# Mutations in an antibody Fv modelled against an avian SGNH hydrolase-type protein

## Starting design

The starting design was an antibody Fv set against an SGNH hydrolase-type esterase domain-containing protein from Neognathae. All structures and binding effects were computed, and none was measured. Residues are numbered sequentially along each chain, without an antibody numbering scheme.

Target: MRMEMKIDAVSCPELATHPHALGLPQQRKKRKVIVVGDSFLRGTEGPICRPDPSHREVSCLPGARIKDIQKNLPTLVRPSDYYPLLVFQVGGDEVATSSPRAMKRDFRALGRLVKGSGAQVVFSSIPPLAGIEEGINRKSQQINSWLRGWCNRQNFGFLDHGMIYRTPGLLATGGASLTQSGRRILGQELAGLIERALN

Starting Fv: VH: EVQLQQSGAELVKPGASVKLSCTASGFNLAFEFIHWVKQRPEQGLEWIGRIDVQYGETKYDPKFQGKATITADTSSNTAYLQLSSLTSEDTAVYYCARGLGADYWGQGTTLTVSS VL: DIVLTQSQKFMSTSVGDRVSVTCKASQNIEDDLAWYQQKPGQSPKALIYSASRRASGVPDRFTGSGSGTDFTLTISNVQSEDLAEYFCQQTYGGTGTFGGGTKLEIK

Co-folded model of the target and the binder:
Amino acid sequence: MRMEMKIDAVSCPELATHPHALGLPQQRKKRKVIVVGDSFLRGTEGPICRPDPSHREVSCLPGARIKDIQKNLPTLVRPSDYYPLLVFQVGGDEVATSSPRAMKRDFRALGRLVKGSGAQVVFSSIPPLAGIEEGINRKSQQINSWLRGWCNRQNFGFLDHGMIYRTPGLLATGGASLTQSGRRILGQELAGLIERALN
Amino acid sequence: EVQLQQSGAELVKPGASVKLSCTASGFNLAFEFIHWVKQRPEQGLEWIGRIDVQYGETKYDPKFQGKATITADTSSNTAYLQLSSLTSEDTAVYYCARGLGADYWGQGTTLTVSS
Amino acid sequence: DIVLTQSQKFMSTSVGDRVSVTCKASQNIEDDLAWYQQKPGQSPKALIYSASRRASGVPDRFTGSGSGTDFTLTISNVQSEDLAEYFCQQTYGGTGTFGGGTKLEIK
């Protein structure tokens, strides 16, 4: 039975790969970059993917808990990916409602899934935000402190967003999402991380 | 392709110092951990230490405290192992490796300490 | 200091057999244990990480088990190319100490 998978599977990313004809130098394998996370990633695709759209993707799973990311990860990382770079921006949607103990447990489970898989793994911090209840920001910083230490022990990379997202104008009305300026800054941070990791 | 290329064999005198190198290609060290491992002839593997390249932070096995110094230079994409006050006990193959549960190993550098 | 003990320094087996290599940690290291294979003249090769997860490209006849302090690498249906030395490594606490190694020989 032939599903004509080339119709469905001929999505833009696969077609952008240009296998060379016989007699021409082989195209070097390029690293796949997968940025995965919750609603914080909404709208960051441009800055992240633009330098190499066929080898970079952003998987935004709004509302996802860390354990939901873990469950979706096998569908995001393919066995054929060449030395993938995995960048996680997770925990931000969950931090208001989950205990630090539960989040740490779930980070450890996610880490076990990716450790030794051949991927380069980087976690980014849960940024403290302007206009959000300060108890939530303190919980984020508690988790970030642990997350940095845990990444060190597991030999994962770590990107600390610092306090940049406490800057006025980066959160939309209601304080639950980034403005266009906020999305641009986050996209630039993640794009910069990717450039440093690849080059 | 992803590789860790180590410097060539070294023959040095007791009491000297030596600096071994491990250069990454196909990826940047900036977000990596580089581990150094010693293996004496027909002996097991001894973990020397590692560097968190992003922060320049090192950890060492107590046996190598004061003997080994691990550094990295992101501009040359190279990690280094410096060994001081060499003795015959330092004669070994030295490996660099990427990360815990290391999925990429260098080819090893043979160090011979002999008068 | 975390000490890993591989009590079996040498093991002898035949093609097709099932063998188990053990590793005991001096303290609870959860599942932060890796297994390596080293053939003569070669760099070590990762087999197992996180106690039980196979590294990419490792045949399914290699399995890891255990947690806490007691860990086992099992090789089922041993092949002639499995002649090697096997090391455990703790990956707990940001260090990476190794066990003493177990040499597997084919009769």
């Amino acid at each position: 039975m032939r599903m004509e998978m080339k119709i469905d599977a001929v999505s833009c990313p696969e077609l952008a790969t240009h296998p060379h004809a016989l007699g021409l130098p082989q195209q070097r394998k390029k690293r796949k970059v997968i940025v995965v996370g919750d609603s914080f990633l909404r709208g960051t695709e441009g800055p992240i993917c633009r330098p190499d759209p066929s080898h970079r993707e952003v998987s935004c799973l709004p509302g996802a808990r860390i354990k939901d990311i873990q469950k979706n990860l096998p569908t995001l990382v393919r066995p054929s990916d060449y030395y993938p770079l995995l960048v996680f921006q997770v925990g931000g949607d969950e931090v208001a409602t989950s205990s630090p103990r539960a989040m740490k447990r779930d980070f450890r489970a996610l880490g076990r899934l990716v450790k030794g898989s051949g991927a380069q793994v980087v976690f980014s911090s849960i940024p403290p935000l302007a206009g959000i209840e300060e108890g939530i920001n303190r919980k984020s910083q508690q988790i970030n402190s642990w997350l940095r230490g845990w990444c060190n022990r597991q030999n994962f990379g770590f990107l600390d967003h610092g306090m940049i997202y406490r800057t006025p104008g980066l959160l939309a009305t209601g304080g639950a999402s980034l403005t266009q300026s906020g999305r641009r800054i986050l996209g630039q941070e993640l794009a910069g991380l990717i450039e440093r990791a690849l080059n | 392709e992803v590789q860790l290329q180590q410097s060539g064999a070294e023959l040095v005198k007791p009491g000297a110092s030596v600096k071994l190198s491990c250069t990454a290609s196909g990826f940047n060290l900036a977000f990596e951990f580089i581990h150094w491992v010693k293996q004496r002839p027909e002996q097991g593997l001894e973990w020397i230490g590692r560097i968190d390249v992003q922060y320049g932070e090192t950890k060492y096995d107590p046996k190598f405290q004061g003997k080994a110094t691990i550094t990295a230079d992101t501009s040359s994409n190279t990690a280094y192992l410096q060994l001081s006050s060499l003795t015959s006990e330092d004669t070994a193959v030295y490996y660099c490796a990427r990360g815990l549960g290391a999925d990429y190993w260098g080819q090893g550098t043979t160090l011979t300490v002999s008068s | 200091d975390i000490v890993l003990t591989q009590s079996q320094k040498f093991m002898s087996t035949s093609v097709g057999d099932r063998v188990s290599v053990t590793c005991k940690a001096s303290q609870n290291i959860e599942d932060d244990l890796a297994w390596y294979q080293q053939k003569p003249g070669q760099s070590p090769k990762a087999l197992i990480y996180s106690a039980s997860r196979r590294a990419s490209g490792v045949p399914d006849r290699f399995t890891g088990s255990g947690s806490g302090t007691d860990f086992t690498l099992t090789i089922s249906n041993v092949q002639s190319e499995d002649l090697a030395e096997y090391f455990c490594q703790q990956t707990y606490g940001g260090t990476g100490t190794f066990g003493g190694g177990t040499k597997l020989e084919i009769k």

The heavy chain supplied most of the interface. Heavy V2, F27, R98 and Y104 gathered around target Y83, while heavy F31 lay against a largely hydrophobic patch including target V122, L193 and A197. Polar groups from CDR-H1 and CDR-H2 met target N152 and N155, and the light chain covered target R112 to S117. Each mutant was built on, and compared with, the best design so far, called the template.

## Light S50N

The Fv bearing light S50N was predicted to bind far worse than the template. Light S50, in CDR-L2, had only grazed target R112 and K115, and the mutant could not be placed reliably. Asparagine may be too large here, although so slight an original contact does not explain the size of the loss.

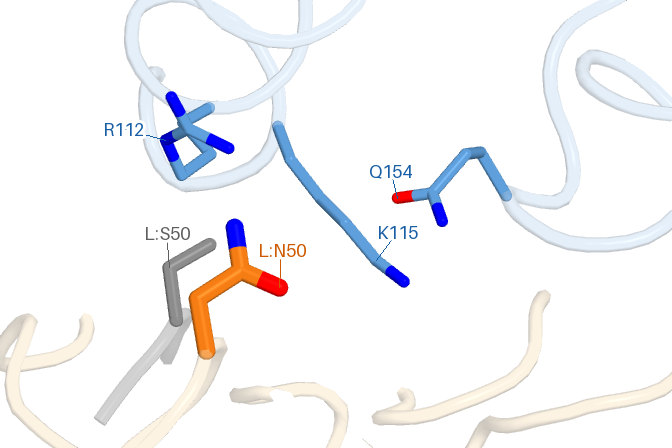
Light S50N near target R112, K115 and Q154, with the old side chain gray, the new one orange and target residues blue. Here and below, any dashes link polar atoms that lie close in one sampled model; some don't hold up in repeat predictions, and the text doesn't count them.

## Heavy N28Y + light G93R

In modelled binding, heavy N28Y + light G93R fell far short of the template. Heavy N28, in CDR-H1, had rested against the target's C-terminus, hydrogen bonding to the backbone of A197 and N199, whereas light G93 had no lasting contact. No dependable pose emerged. A bulky ring may fit the terminus poorly, but the arginine in CDR-L3 could also be responsible.

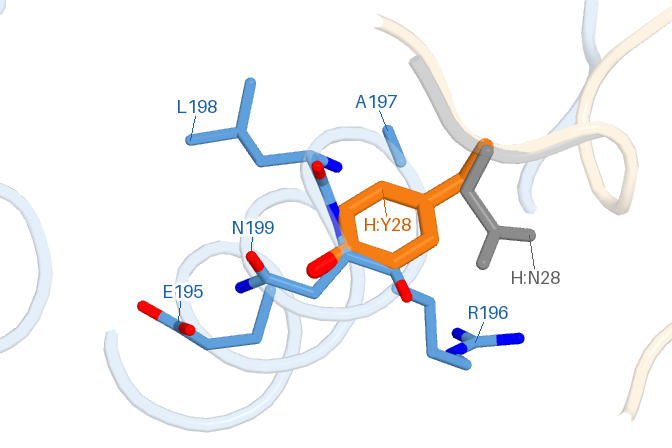
Heavy N28Y, overlaid on the earlier pose, beside target R196, A197 and N199.

## Heavy E32T + light T91D

With heavy E32T + light T91D, binding was expected to weaken greatly. Heavy E32 had hydrogen bonded to target Y83 and Q120, which the shorter threonine might not reach. Light T91 had hydrogen bonded to target K115. Aspartate could in principle pair with that lysine, but the mutant's pose was uncertain and the effects could not be separated.

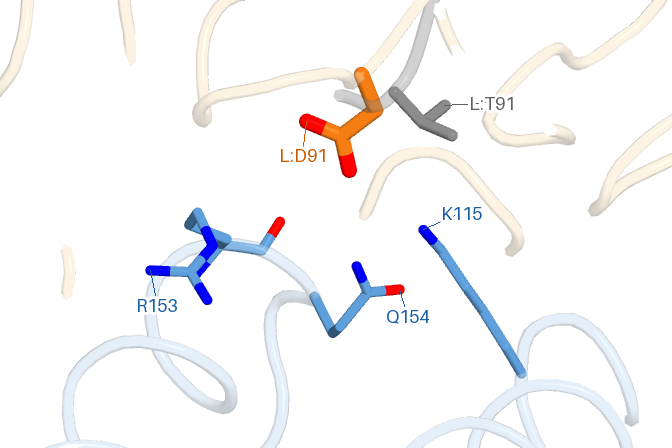
Light T91D, overlaid on the earlier pose, near target K115, R153 and Q154.

## Heavy D52A + Y55R

Predicted affinity for heavy D52A + Y55R was greatly diminished, and no reliable pose was found. In CDR-H2, heavy D52 had hydrogen bonded to target N152, while heavy Y55 had leaned on target R148 and bonded to the F158 backbone. Alanine removed a polar group and arginine put positive charge near target R148. Either might have been costly.

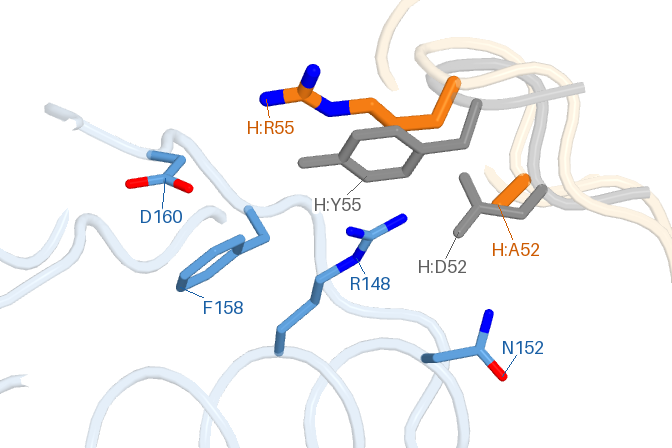
Heavy D52A + Y55R, overlaid on the earlier pose, with target R148, N152 and F158.

## Heavy E32L + light D32W

The heavy E32L + light D32W mutant was predicted to bind far less strongly. Leucine could not reproduce the side-chain hydrogen bonds of heavy E32 to target Y83 and Q120. Tryptophan added bulk where light D32, in CDR-L1, had brushed target K115 and Q154. The complex could not be modelled with confidence. Both mutants lacking heavy E32 had fared badly, suggesting that it mattered, though each carried a second mutation.

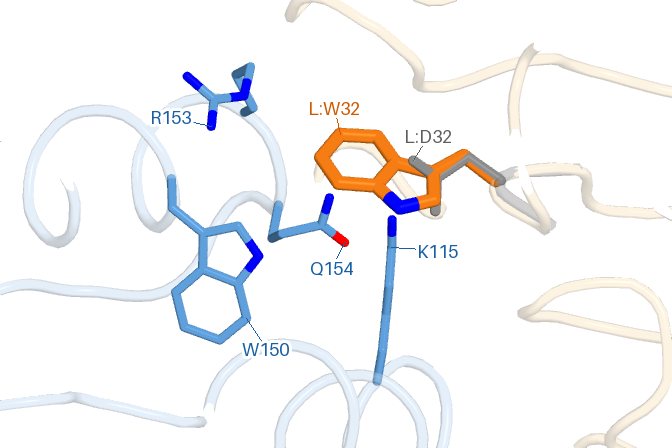
Light D32W, overlaid on the earlier pose, near target K115, R153 and Q154.

## Heavy H35S + R50Q

The Fv bearing heavy H35S + R50Q was computed to hold the target far less well than the template. Heavy H35 had hydrogen bonded to target N155, and heavy R50 to target N152. Both replacements were polar but shorter, and perhaps fell short of these asparagines. No trustworthy pose was available to check this.

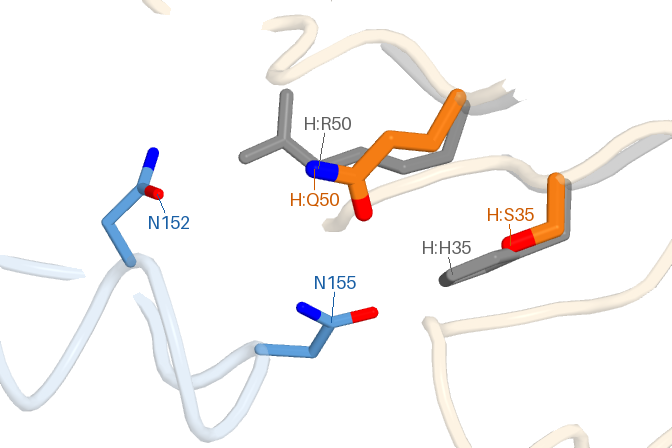
Heavy H35S + R50Q, overlaid on the earlier pose, with target N152 and N155.

## Heavy F33H + L100I

Heavy F33H + L100I outperformed the template in predicted binding and became the new template. Heavy F33 had lain against target N152, N155 and F156. Histidine stayed against the asparagines and added a hydrogen bond to the N152 backbone. In CDR-H3, heavy L100 had contacted target N155 and bonded to it through its backbone, whereas isoleucine only skimmed it. A polar ring plausibly suited this amide-rich surface, but neither mutation was tested alone.

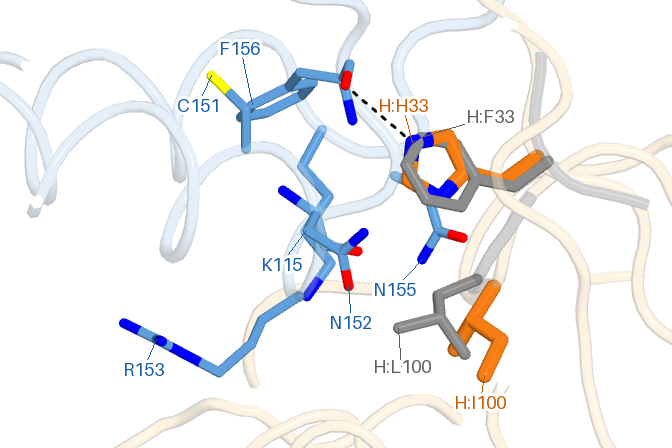
Heavy F33H + L100I with target N152, N155 and F156.

## Light D32L

With light D32L, binding was expected to weaken. The aspartate's faint contact with target K115 and Q154 gave way to a leucine with no persistent contact. Neighbouring light D31 stopped resting on target R112, although heavy N28 gained contact with target R196. A nonpolar side chain probably suited these charged and polar surroundings poorly.

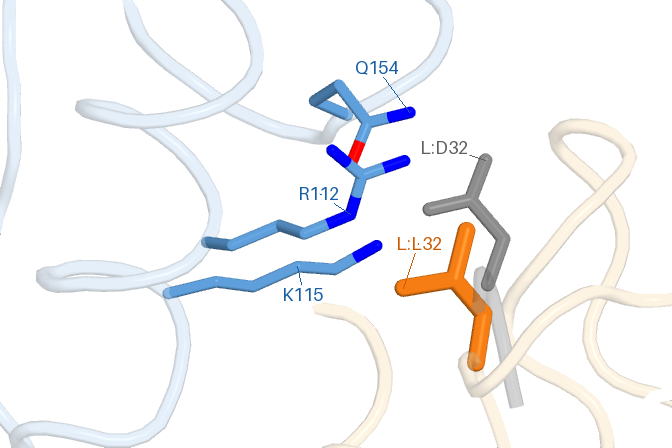
Light D32L near target R112, K115 and Q154.

## Heavy D52N

Predicted affinity improved with heavy D52N, which was carried forward. Asparagine kept the hydrogen bond to target N152, and heavy H33 gained a further one to that residue. The amide has nearly the shape of aspartate but can donate as well as accept hydrogen bonds. It may therefore have fitted this network better, without the cost of burying a charge.

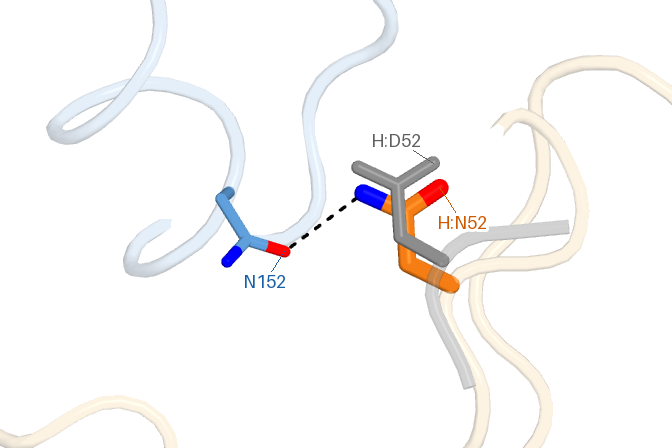
Heavy D52N with target N152.

## Heavy G26E + F31L

The heavy G26E + F31L mutant was predicted to bind about as strongly as the template, which was retained. Heavy G26 had scarcely met target R31 and L198, whereas glutamate hydrogen bonded to target Y82. Leucine at heavy 31 kept target L193 and A197 but lost V122, G157 and R196. Some light-chain contacts also disappeared, including a salt bridge that light D32 made with target K115 in this template. Gains and losses may have cancelled.

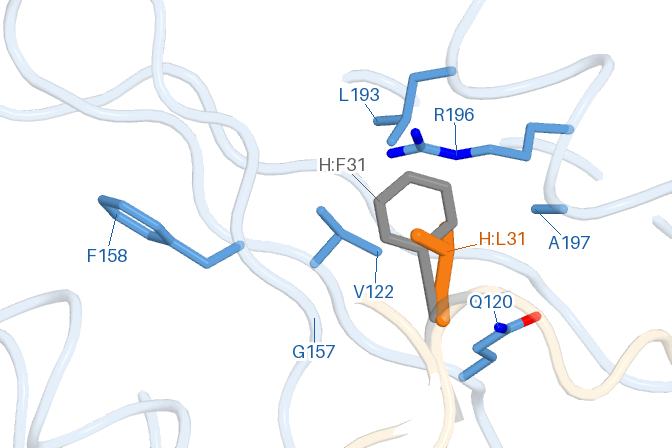
Heavy F31L with target V122, G157, L193, R196 and A197.

## Heavy G26L + E57N

The Fv bearing heavy G26L + E57N was computed to bind about as well as the template and was not kept. Leucine at heavy 26 remained peripheral, just reaching target R28 and R31. Asparagine at heavy 57 preserved the glutamate's hydrogen bond to target N152, suggesting that charge was dispensable there. Heavy Y55 gained hydrogen bonds to target R148 and the F158 backbone, while heavy H33 lost one to target N152.

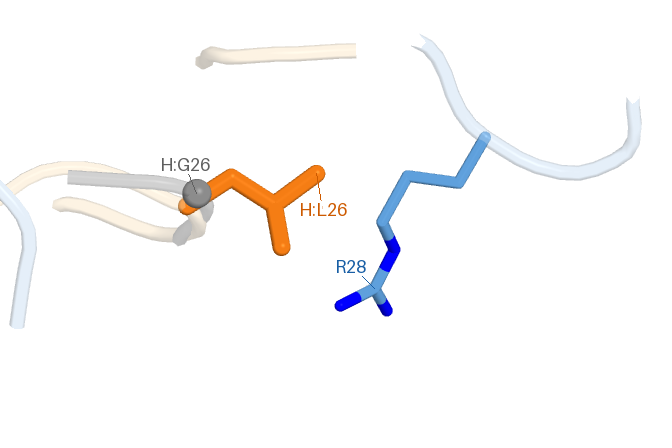
Heavy G26L near target R28.

## Heavy G99I + light D32Q

In modelled binding, heavy G99I + light D32Q surpassed the template and replaced it. Light Q32 exchanged the salt bridge to target K115 for a hydrogen bond. Heavy I99, like the glycine, hardly contacted target N155. Nearby, however, heavy G101 gained a backbone-to-backbone hydrogen bond with target G118, and heavy A102 settled against target Y83 and G118. These gains came despite lost contacts from heavy H33 and light Y49 and S50. The branched isoleucine may have shaped CDR-H3 favorably, but its effect was not isolated.

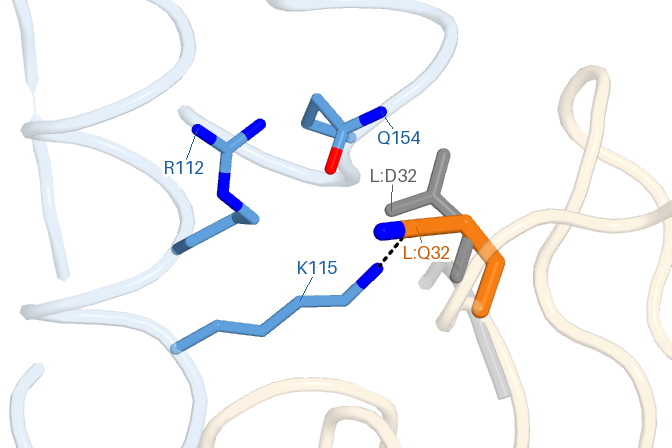
Light D32Q with target R112, K115 and Q154.

## Heavy F27L + I100A

With heavy F27L + I100A, binding was expected to weaken. Leucine at heavy 27 still met target Y83. Heavy I100 had by now been lying against target K115 and N155, and alanine reached only N155. Light Q32 gained a hydrogen bond to target Q154, but heavy V2 lost its packing with target Y82, and the backbone bonds from heavy N28 to target A197 and heavy G101 to target G118 vanished. The smaller side chains may have supported their loops less well.

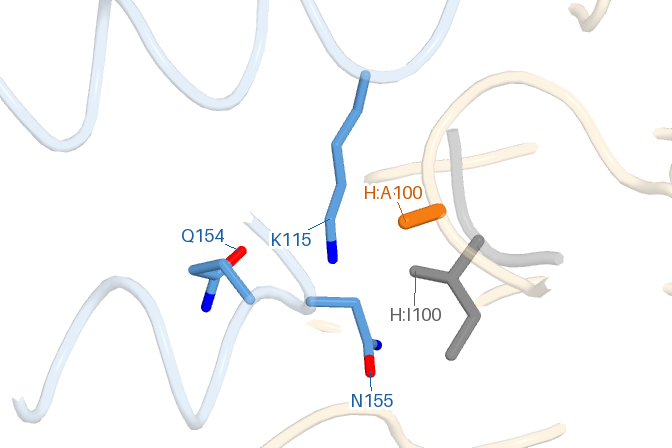
Heavy I100A with target K115, Q154 and N155.

## Heavy A30Y + Y104P

Predicted affinity diminished with heavy A30Y + Y104P. Tyrosine at heavy 30 lay against target R196, which alanine had merely grazed. Proline at heavy 104 gave up the tyrosine's contact with target Y83. Heavy G101 and A102 also lost their respective contacts with target G118 and Y83, and heavy R50 its bond to target N152. New contacts from heavy R98 and light Y49 and T91 did not compensate. Proline may have distorted CDR-H3, although it was not tested alone.

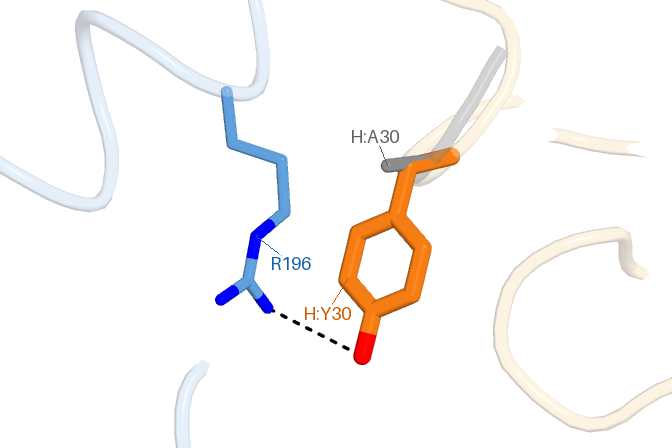
Heavy A30Y with target R196.

## Final design and what the predictions favor

The best design carried heavy F33H + D52N + G99I + L100I and light D32Q. It had a confidently modelled interface and was predicted to bind far better than the starting Fv.

Final Fv: VH: EVQLQQSGAELVKPGASVKLSCTASGFNLAFEHIHWVKQRPEQGLEWIGRINVQYGETKYDPKFQGKATITADTSSNTAYLQLSSLTSEDTAVYYCARIIGADYWGQGTTLTVSS VL: DIVLTQSQKFMSTSVGDRVSVTCKASQNIEDQLAWYQQKPGQSPKALIYSASRRASGVPDRFTGSGSGTDFTLTISNVQSEDLAEYFCQQTYGGTGTFGGGTKLEIK

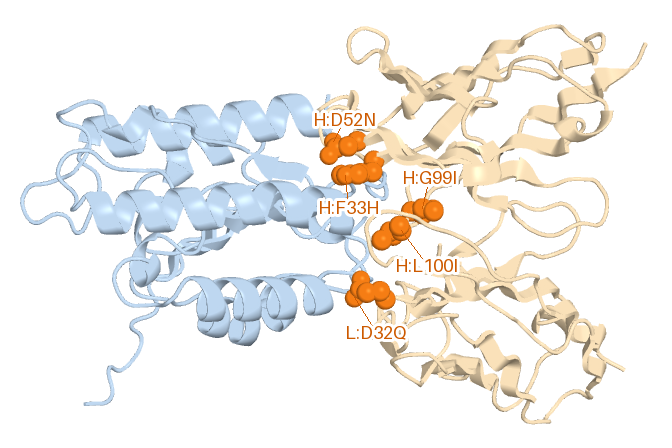
The final complex, with the target pale blue, the Fv pale orange and side chains that differ from the start as orange spheres.

The predictions favor surrounding target Y83 with aromatic heavy F27 and Y104, with hydrogen bonds from heavy E32 and R98. Target N152 and N155 appear to want polar partners with enough reach: heavy H33, H35, R50 and N52, and an acid or amide at heavy 57. The patch around target L193 and A197 suits phenylalanine, or possibly leucine, at heavy 31, with heavy N28 holding the adjacent terminus. Branched hydrophobic residues at heavy 99 and 100 accompanied a close fit of CDR-H3 to target G118. Target K115 suits polar side chains at light 32 and 91, as in the final glutamine and threonine. Heavy 26 appears tolerant.

The clearest substitutions to avoid are asparagine at light 50 and leucine at light 32, each unfavorable alone. Evidence from paired mutations also argues against replacing heavy E32, shortening the partners of target N152 and N155, placing positive charge beside target R148, and putting proline at heavy 104.